Client: The target is a bacterial MaoC-like domain-containing protein: MKKDFHITQEMIDRYGEINGDNDIIHYDVEYARNRGFKAPIAHGLMVQGYASALGAEMYGAQWFTRGEIEVKFVGPLYPDETITVEIDDEGRLNVAAGERTCIVGSARLRDAG
The starting design is a 67-residue minibinder: MIRIELTSEAGRKISKNIPADASEAEVYAVATVLRKLLLPDPLDILGSWSRITTEDDGEAEPLREEN

Predicted structure:
């Protein structure tokens, strides 16, 4: 199962406000550039939330009783990019902006008990 | 229970169990607090892991087990 998301600075700002994530790396261009990024970065956990939503579509109601999502953050995510979230038939999770891999991991139903 | 576990690139871990009926917003608010405690420099999220597991949700089969 595969879905594209377009990331905007507005989405990043809203996520930070809702979850109380005030880290300046998400909002300040000069700070981000001083730390080696081309722009403020998206929250990794925000994008994990998008992958979890795709897991719910793939696995249905059991996602909410037996779901497990595990991710490694391997690259920055930027505003004004389209990312592709994919969960394959084996539960392997990949998030990429074009050919640049940003998140890898798994979204699966764990065994009962 | 929902278990939230973060692991830094160096292998340090922080985790918390929260009630299974927590909303997605509550889960990610807690995860954000844990991230800030584990990774004071937000750039250290690169190379780190995040795992969220739903455990102990007895709703799964209470009626089915009694068949």
How does it sit on the target?

Consultant: The structures and the changes in binding are all predictions, not measurements. The binder's strand from G47 to T54 pairs, backbone to backbone, with the target's G67, I69, V71 and F73. A binder helix rests Y28 and A31 on target L45, while its R35 forms salt bridges with target D21 and D23. The intervening loop meets target I25, R35, F37, F73 and G75.

Client: Call the best design so far the template. What do A29->L and R51->V do to it?

Consultant: Together they bring a large predicted loss. In the template, binder A29 makes a backbone hydrogen bond to target N19, and binder R51 lies against target E70. The variant cannot be placed reliably, so its contacts are unknown. Leucine might crowd the helix where it approaches the target, but either mutation could be responsible.

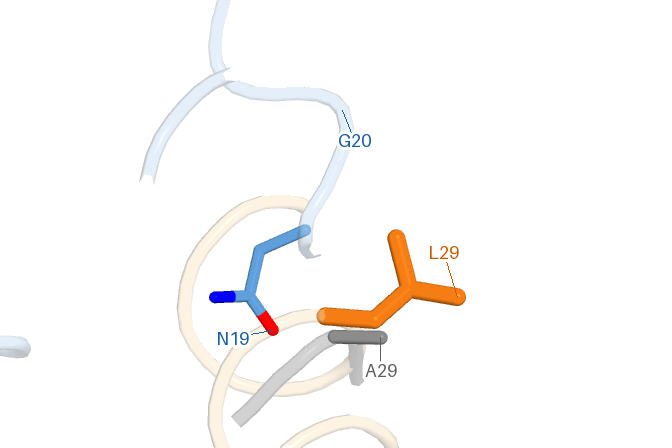
A29->L is laid onto the template's pose near target N19 and G20, with the old side chain gray, the new one orange and target residues blue. Dashes in these pictures mark polar contacts in a single prediction; the discussion ignores those that don't recur across predictions.

Client: What about L46->Y, in the binder's loop?

Consultant: It ranks higher and becomes the template. Leucine touches only target G75, whereas tyrosine also reaches F73 and P76. Glycine leaves the target backbone exposed, and a flat ring probably covers that surface and its nonpolar neighbours more fully.

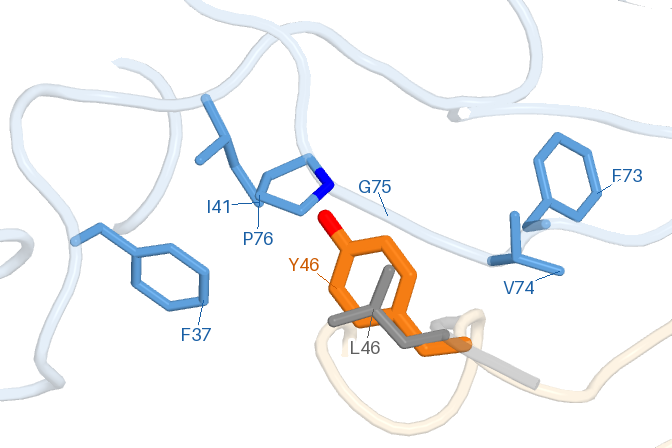
L46->Y is shown with target F73, V74, G75 and P76.

Client: And E24->L, on the helix?

Consultant: It scores about level, so E24 stays. Glutamate grazes target S52 and F64, and leucine only brushes G49, S52 and A53. Binder Y28 picks up hydrogen bonds to target Q48 and S52, but these bring no net predicted benefit.

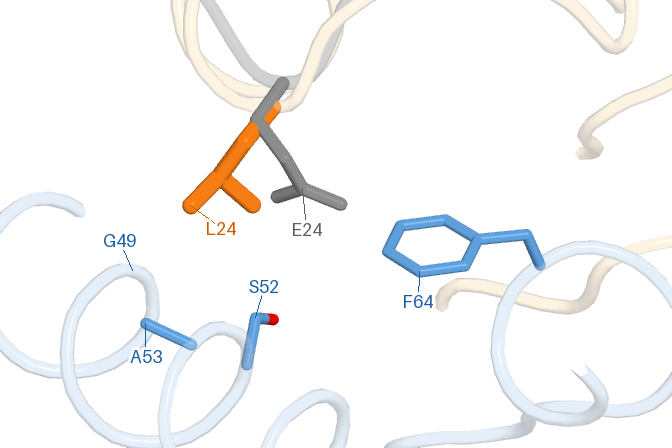
E24->L is shown near target G49, S52, A53 and F64.

Client: How does Y46->Q fare?

Consultant: It ranks far lower. The tyrosine covers target F73, G75 and P76, while the glutamine variant has no dependable pose. A flexible, polar amide is presumably a poor substitute for a ring on this patch, and it also offers less nonpolar surface than the original leucine.

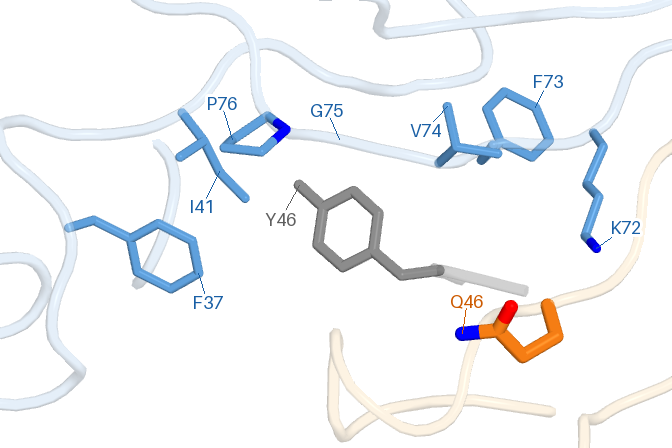
Y46->Q is laid onto the template's pose beside target F73, G75 and P76.

Client: What happens with T54->R and E61->G together?

Consultant: The pair is predicted to stabilize the complex, and both enter the template. Binder R54 keeps threonine's backbone hydrogen bonds to target G67 and R110 and its contact with T65, and adds F64, plausibly through its longer side chain. Binder E24 also settles against F64, and binder R51 gains a salt bridge to target E70. Position 61 has no lasting target contact either way, though its share of the gain cannot be separated out.

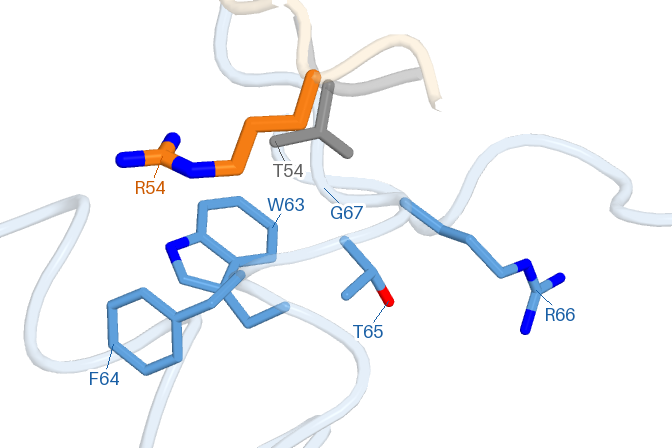
T54->R is shown with target W63, F64, T65, R66 and G67.

Client: And R51->K with D56->M?

Consultant: The ranking hardly moves, and neither is kept. Like arginine, binder K51 lies against target E68 and E70, but it lacks the E70 salt bridge. Binder D56 skims target T65 and R110, and methionine skims only T65, so that position seems to have little at stake.

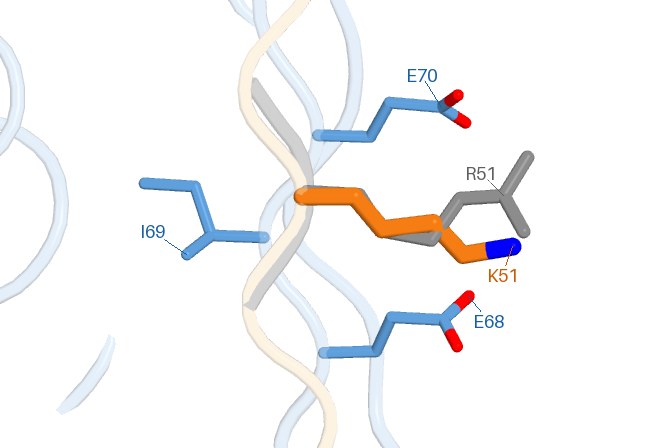
R51->K is shown beside target E68, I69 and E70.

Client: What does D41->Y do?

Consultant: It gives neither a predicted gain nor a loss, so D41 remains. The aspartate forms a salt bridge with target R35, while tyrosine finds no steady partner. That bridge apparently contributes little, as is common when water competes for charged groups.

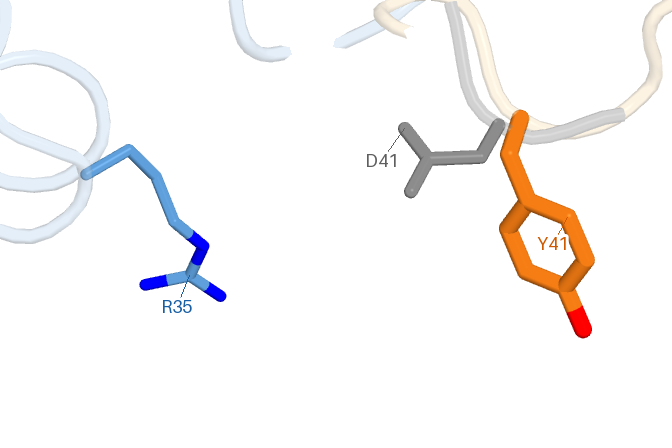
D41->Y is shown with target R35.

Client: How about Y28->N with L43->Y?

Consultant: That variant scores below the template. Binder Y28 rests on target L45, Q48 and G49, whereas asparagine touches Y15 instead. At binder position 43, tyrosine keeps leucine's contact with target F37 and adds target R35. Elsewhere, binder A31, E24 and R54 lose their packing against target L45, F64 and T65 respectively, although binder D56 gains T65. The interface may have shifted unfavorably, but neither mutation can be blamed alone.

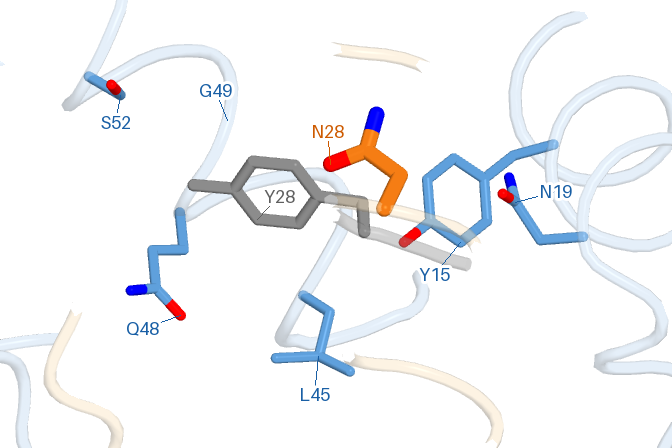
Y28->N is shown among target Y15, L45, Q48 and G49.

Client: What about L63->I, near the binder's C-terminus?

Consultant: It is a predicted gain and is carried forward. Neither leucine nor isoleucine stays in contact with the target, so the contacts do not explain this result.

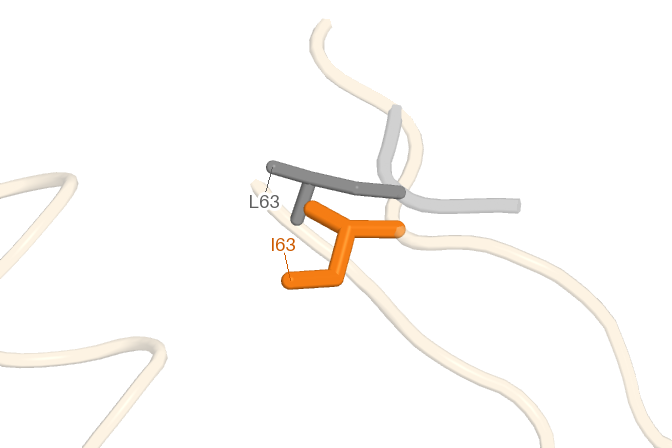
L63->I is shown with no target residue close enough to draw.

Client: How does Y28->L compare with this template?

Consultant: It ranks about the same and is not adopted. Leucine keeps target G49 and trades L45 and Q48 for Y15. Binder E24 lets go of target S52 and F64, and binder Y46 loses a contact it has in the template with target V74. The aromatic ring at 28 appears dispensable.

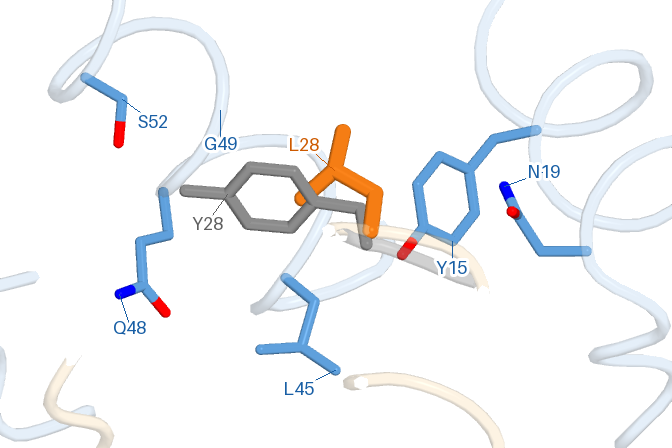
Y28->L is shown with target Y15, L45, Q48 and G49.

Client: And E24->N?

Consultant: The prediction is essentially unchanged, so the template stands. Binder E24 here hydrogen-bonds to target S52 and leans on F64, while the shorter asparagine holds no contact. Together with the leucine variant, this suggests that position 24 matters little.

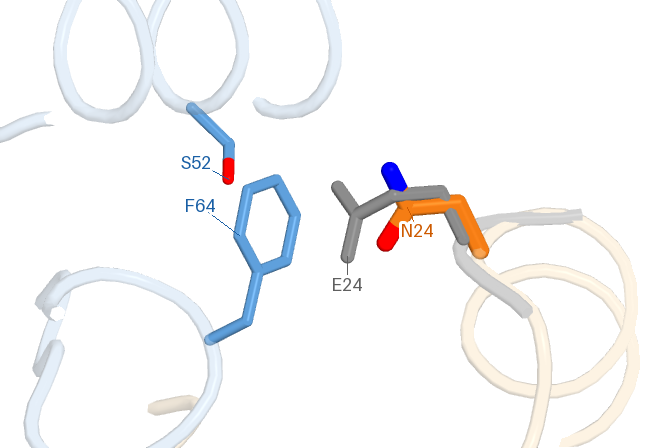
E24->N is shown near target S52 and F64.

Client: What comes of Y28->S?

Consultant: It scores on a par with the template, which keeps Y28. Serine gives up the packing against target L45, Q48 and G49 and merely grazes Y15 and N19. Binder E24 loses its contacts, and binder T32 loses a hydrogen bond to target Y15. Since leucine and serine are both tolerated, the earlier paired loss may stem from L43->Y, from asparagine in particular, or from their combination.

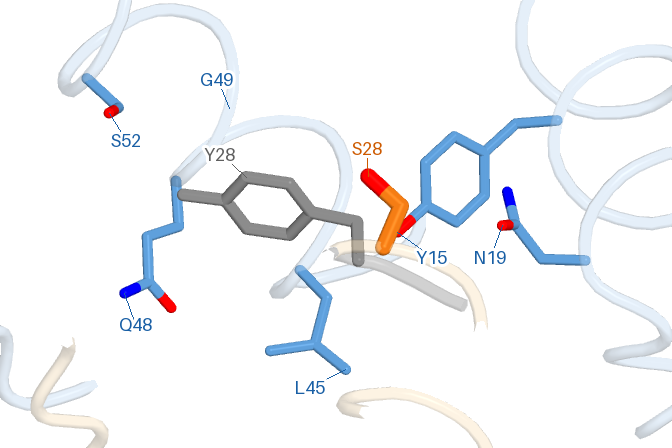
Y28->S is shown with target Y15, N19, L45, Q48 and G49.

Client: What does R51->K do on its own?

Consultant: It ranks level, and R51 is retained. Lysine again touches target E68 and E70 without arginine's salt bridge, and the bridge from binder D41 to target R35 also disappears. A long, positive side chain beside these glutamates may be enough without a defined ion pair.

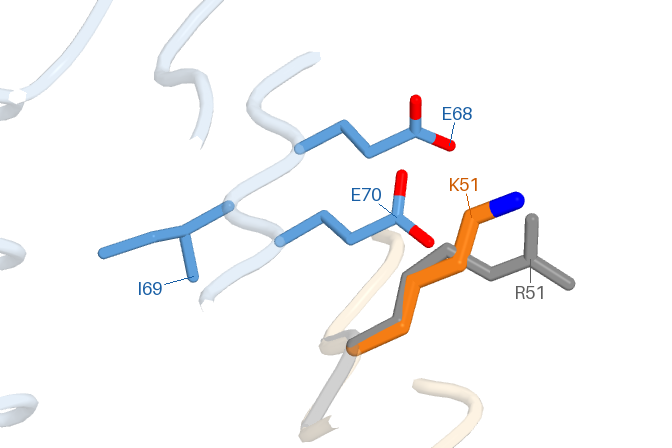
R51->K is shown against target E68, I69 and E70.

Client: And T53->V, further along the strand?

Consultant: There is no appreciable predicted change, so T53 stays. Valine has a similar shape and still touches target E68, but loses the hydrogen bond to it and the contact with R110. Binder R51 moves its salt bridge from target E70 to E68, and binder Y46 slips off target V74. The hydroxyl seems optional, perhaps because both beta-branched residues suit a strand.

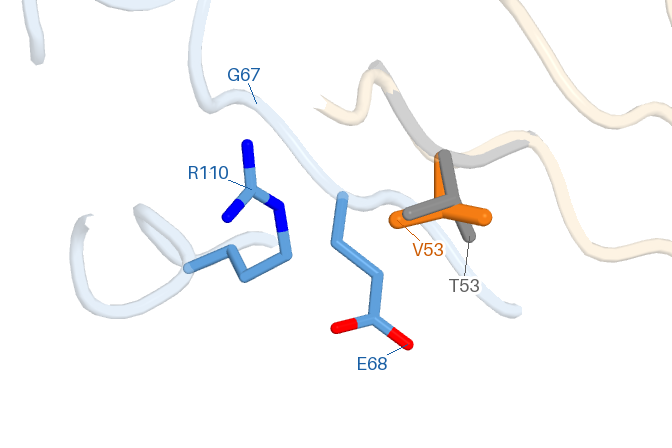
T53->V is shown with target G67, E68 and R110.

Client: How does R54->F turn out?

Consultant: It ranks alongside the template and is not kept. Phenylalanine preserves the backbone hydrogen bonds to target G67 and R110, and lies against W63, F64 and G67 where arginine meets F64 and T65. Binder D56 gains target T65, while binder E24 loses target S52 and F64. Both large side chains reach F64, so packing may matter more here than charge.

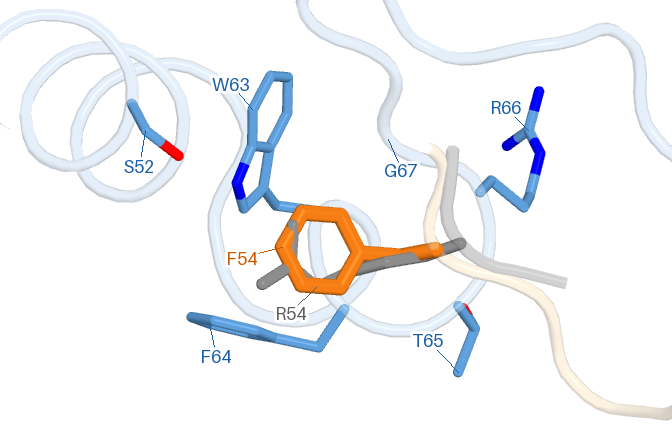
R54->F is shown with target W63, F64, T65 and G67.

Client: What about I45->W with Y46->L?

Consultant: They are predicted to destabilize the complex. Binder I45 touches target F73, and tryptophan adds I41 and P76. Binder L46 keeps target V74 and G75 but loses tyrosine's reach to F73 and P76. Binder L43 gains target I25, and binder D41 loses its salt bridge. Undoing the favorable L46->Y is a plausible cause, although tryptophan's own effect is not isolated.

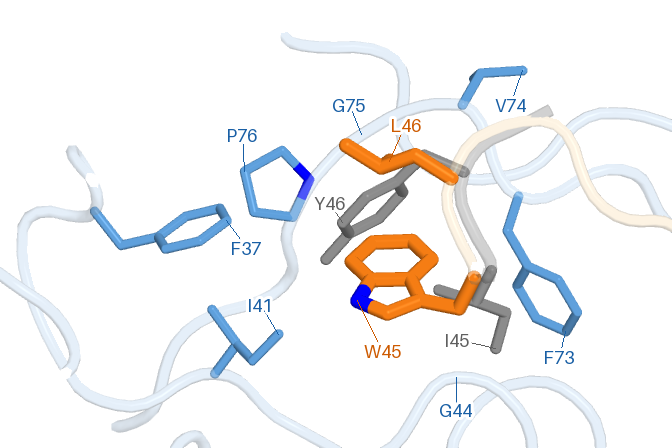
Y46->L and I45->W are shown with target I41, F73, V74, G75 and P76.

Client: And A25->V with S50->D?

Consultant: This variant scores far below the template. Binder A25 only brushes target N19, while binder S50 pairs with the backbone of target V71, hydrogen-bonds to Q48 and sits against F73. No trustworthy pose emerges for the variant. Aspartate may bury a charge where a small neutral group fits, though valine could also crowd the helix.

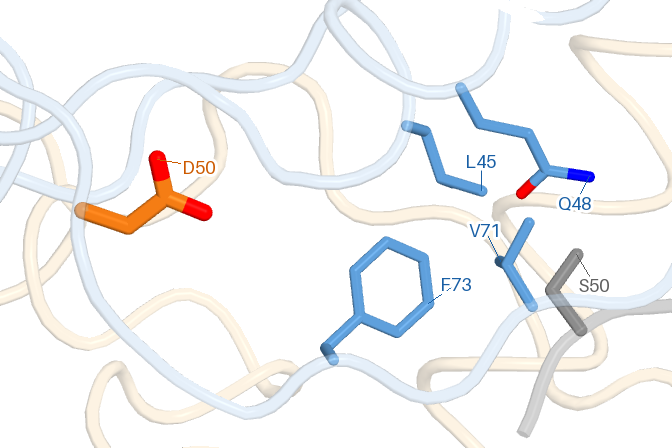
S50->D is laid onto the template's pose among target L45, Q48, V71 and F73.

Client: Which design is best overall?

Consultant: The one carrying L46->Y, T54->R, E61->G and L63->I, which ranks far higher than the start and has a confidently predicted interface: MIRIELTSEAGRKISKNIPADASEAEVYAVATVLRKLLLPDPLDIYGSWSRITREDDGEAGPIREEN

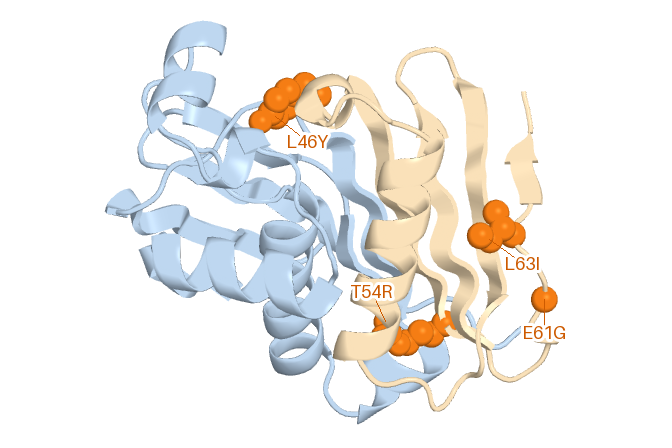
The whole final complex is shown with the target pale blue, the binder pale orange and side chains that differ from the start as orange spheres.

Client: So what does this target want from a binder?

Consultant: The predictions favor a binder strand paired with target G67 to F73, beside a helix that covers target L45 and offers binder R35 to target D21 and D23, although that arginine is never varied. The clearest preference is for tyrosine at binder position 46, spread over target F73 to P76. At binder 54, arginine or phenylalanine reaching target F64 does about equally well. I63 helps for no evident reason, and G61 is supported only together with R54.

Binder positions 24, 28, 41, 51 and 53 tolerate the single mutations tried, despite some lost hydrogen bonds and salt bridges. The predictions argue most directly against glutamine at 46. Less certainly, because the evidence comes from paired mutations, they favor keeping alanine at 25 and 29, leucine at 43, a small neutral residue at 50 and a long, positive one at 51.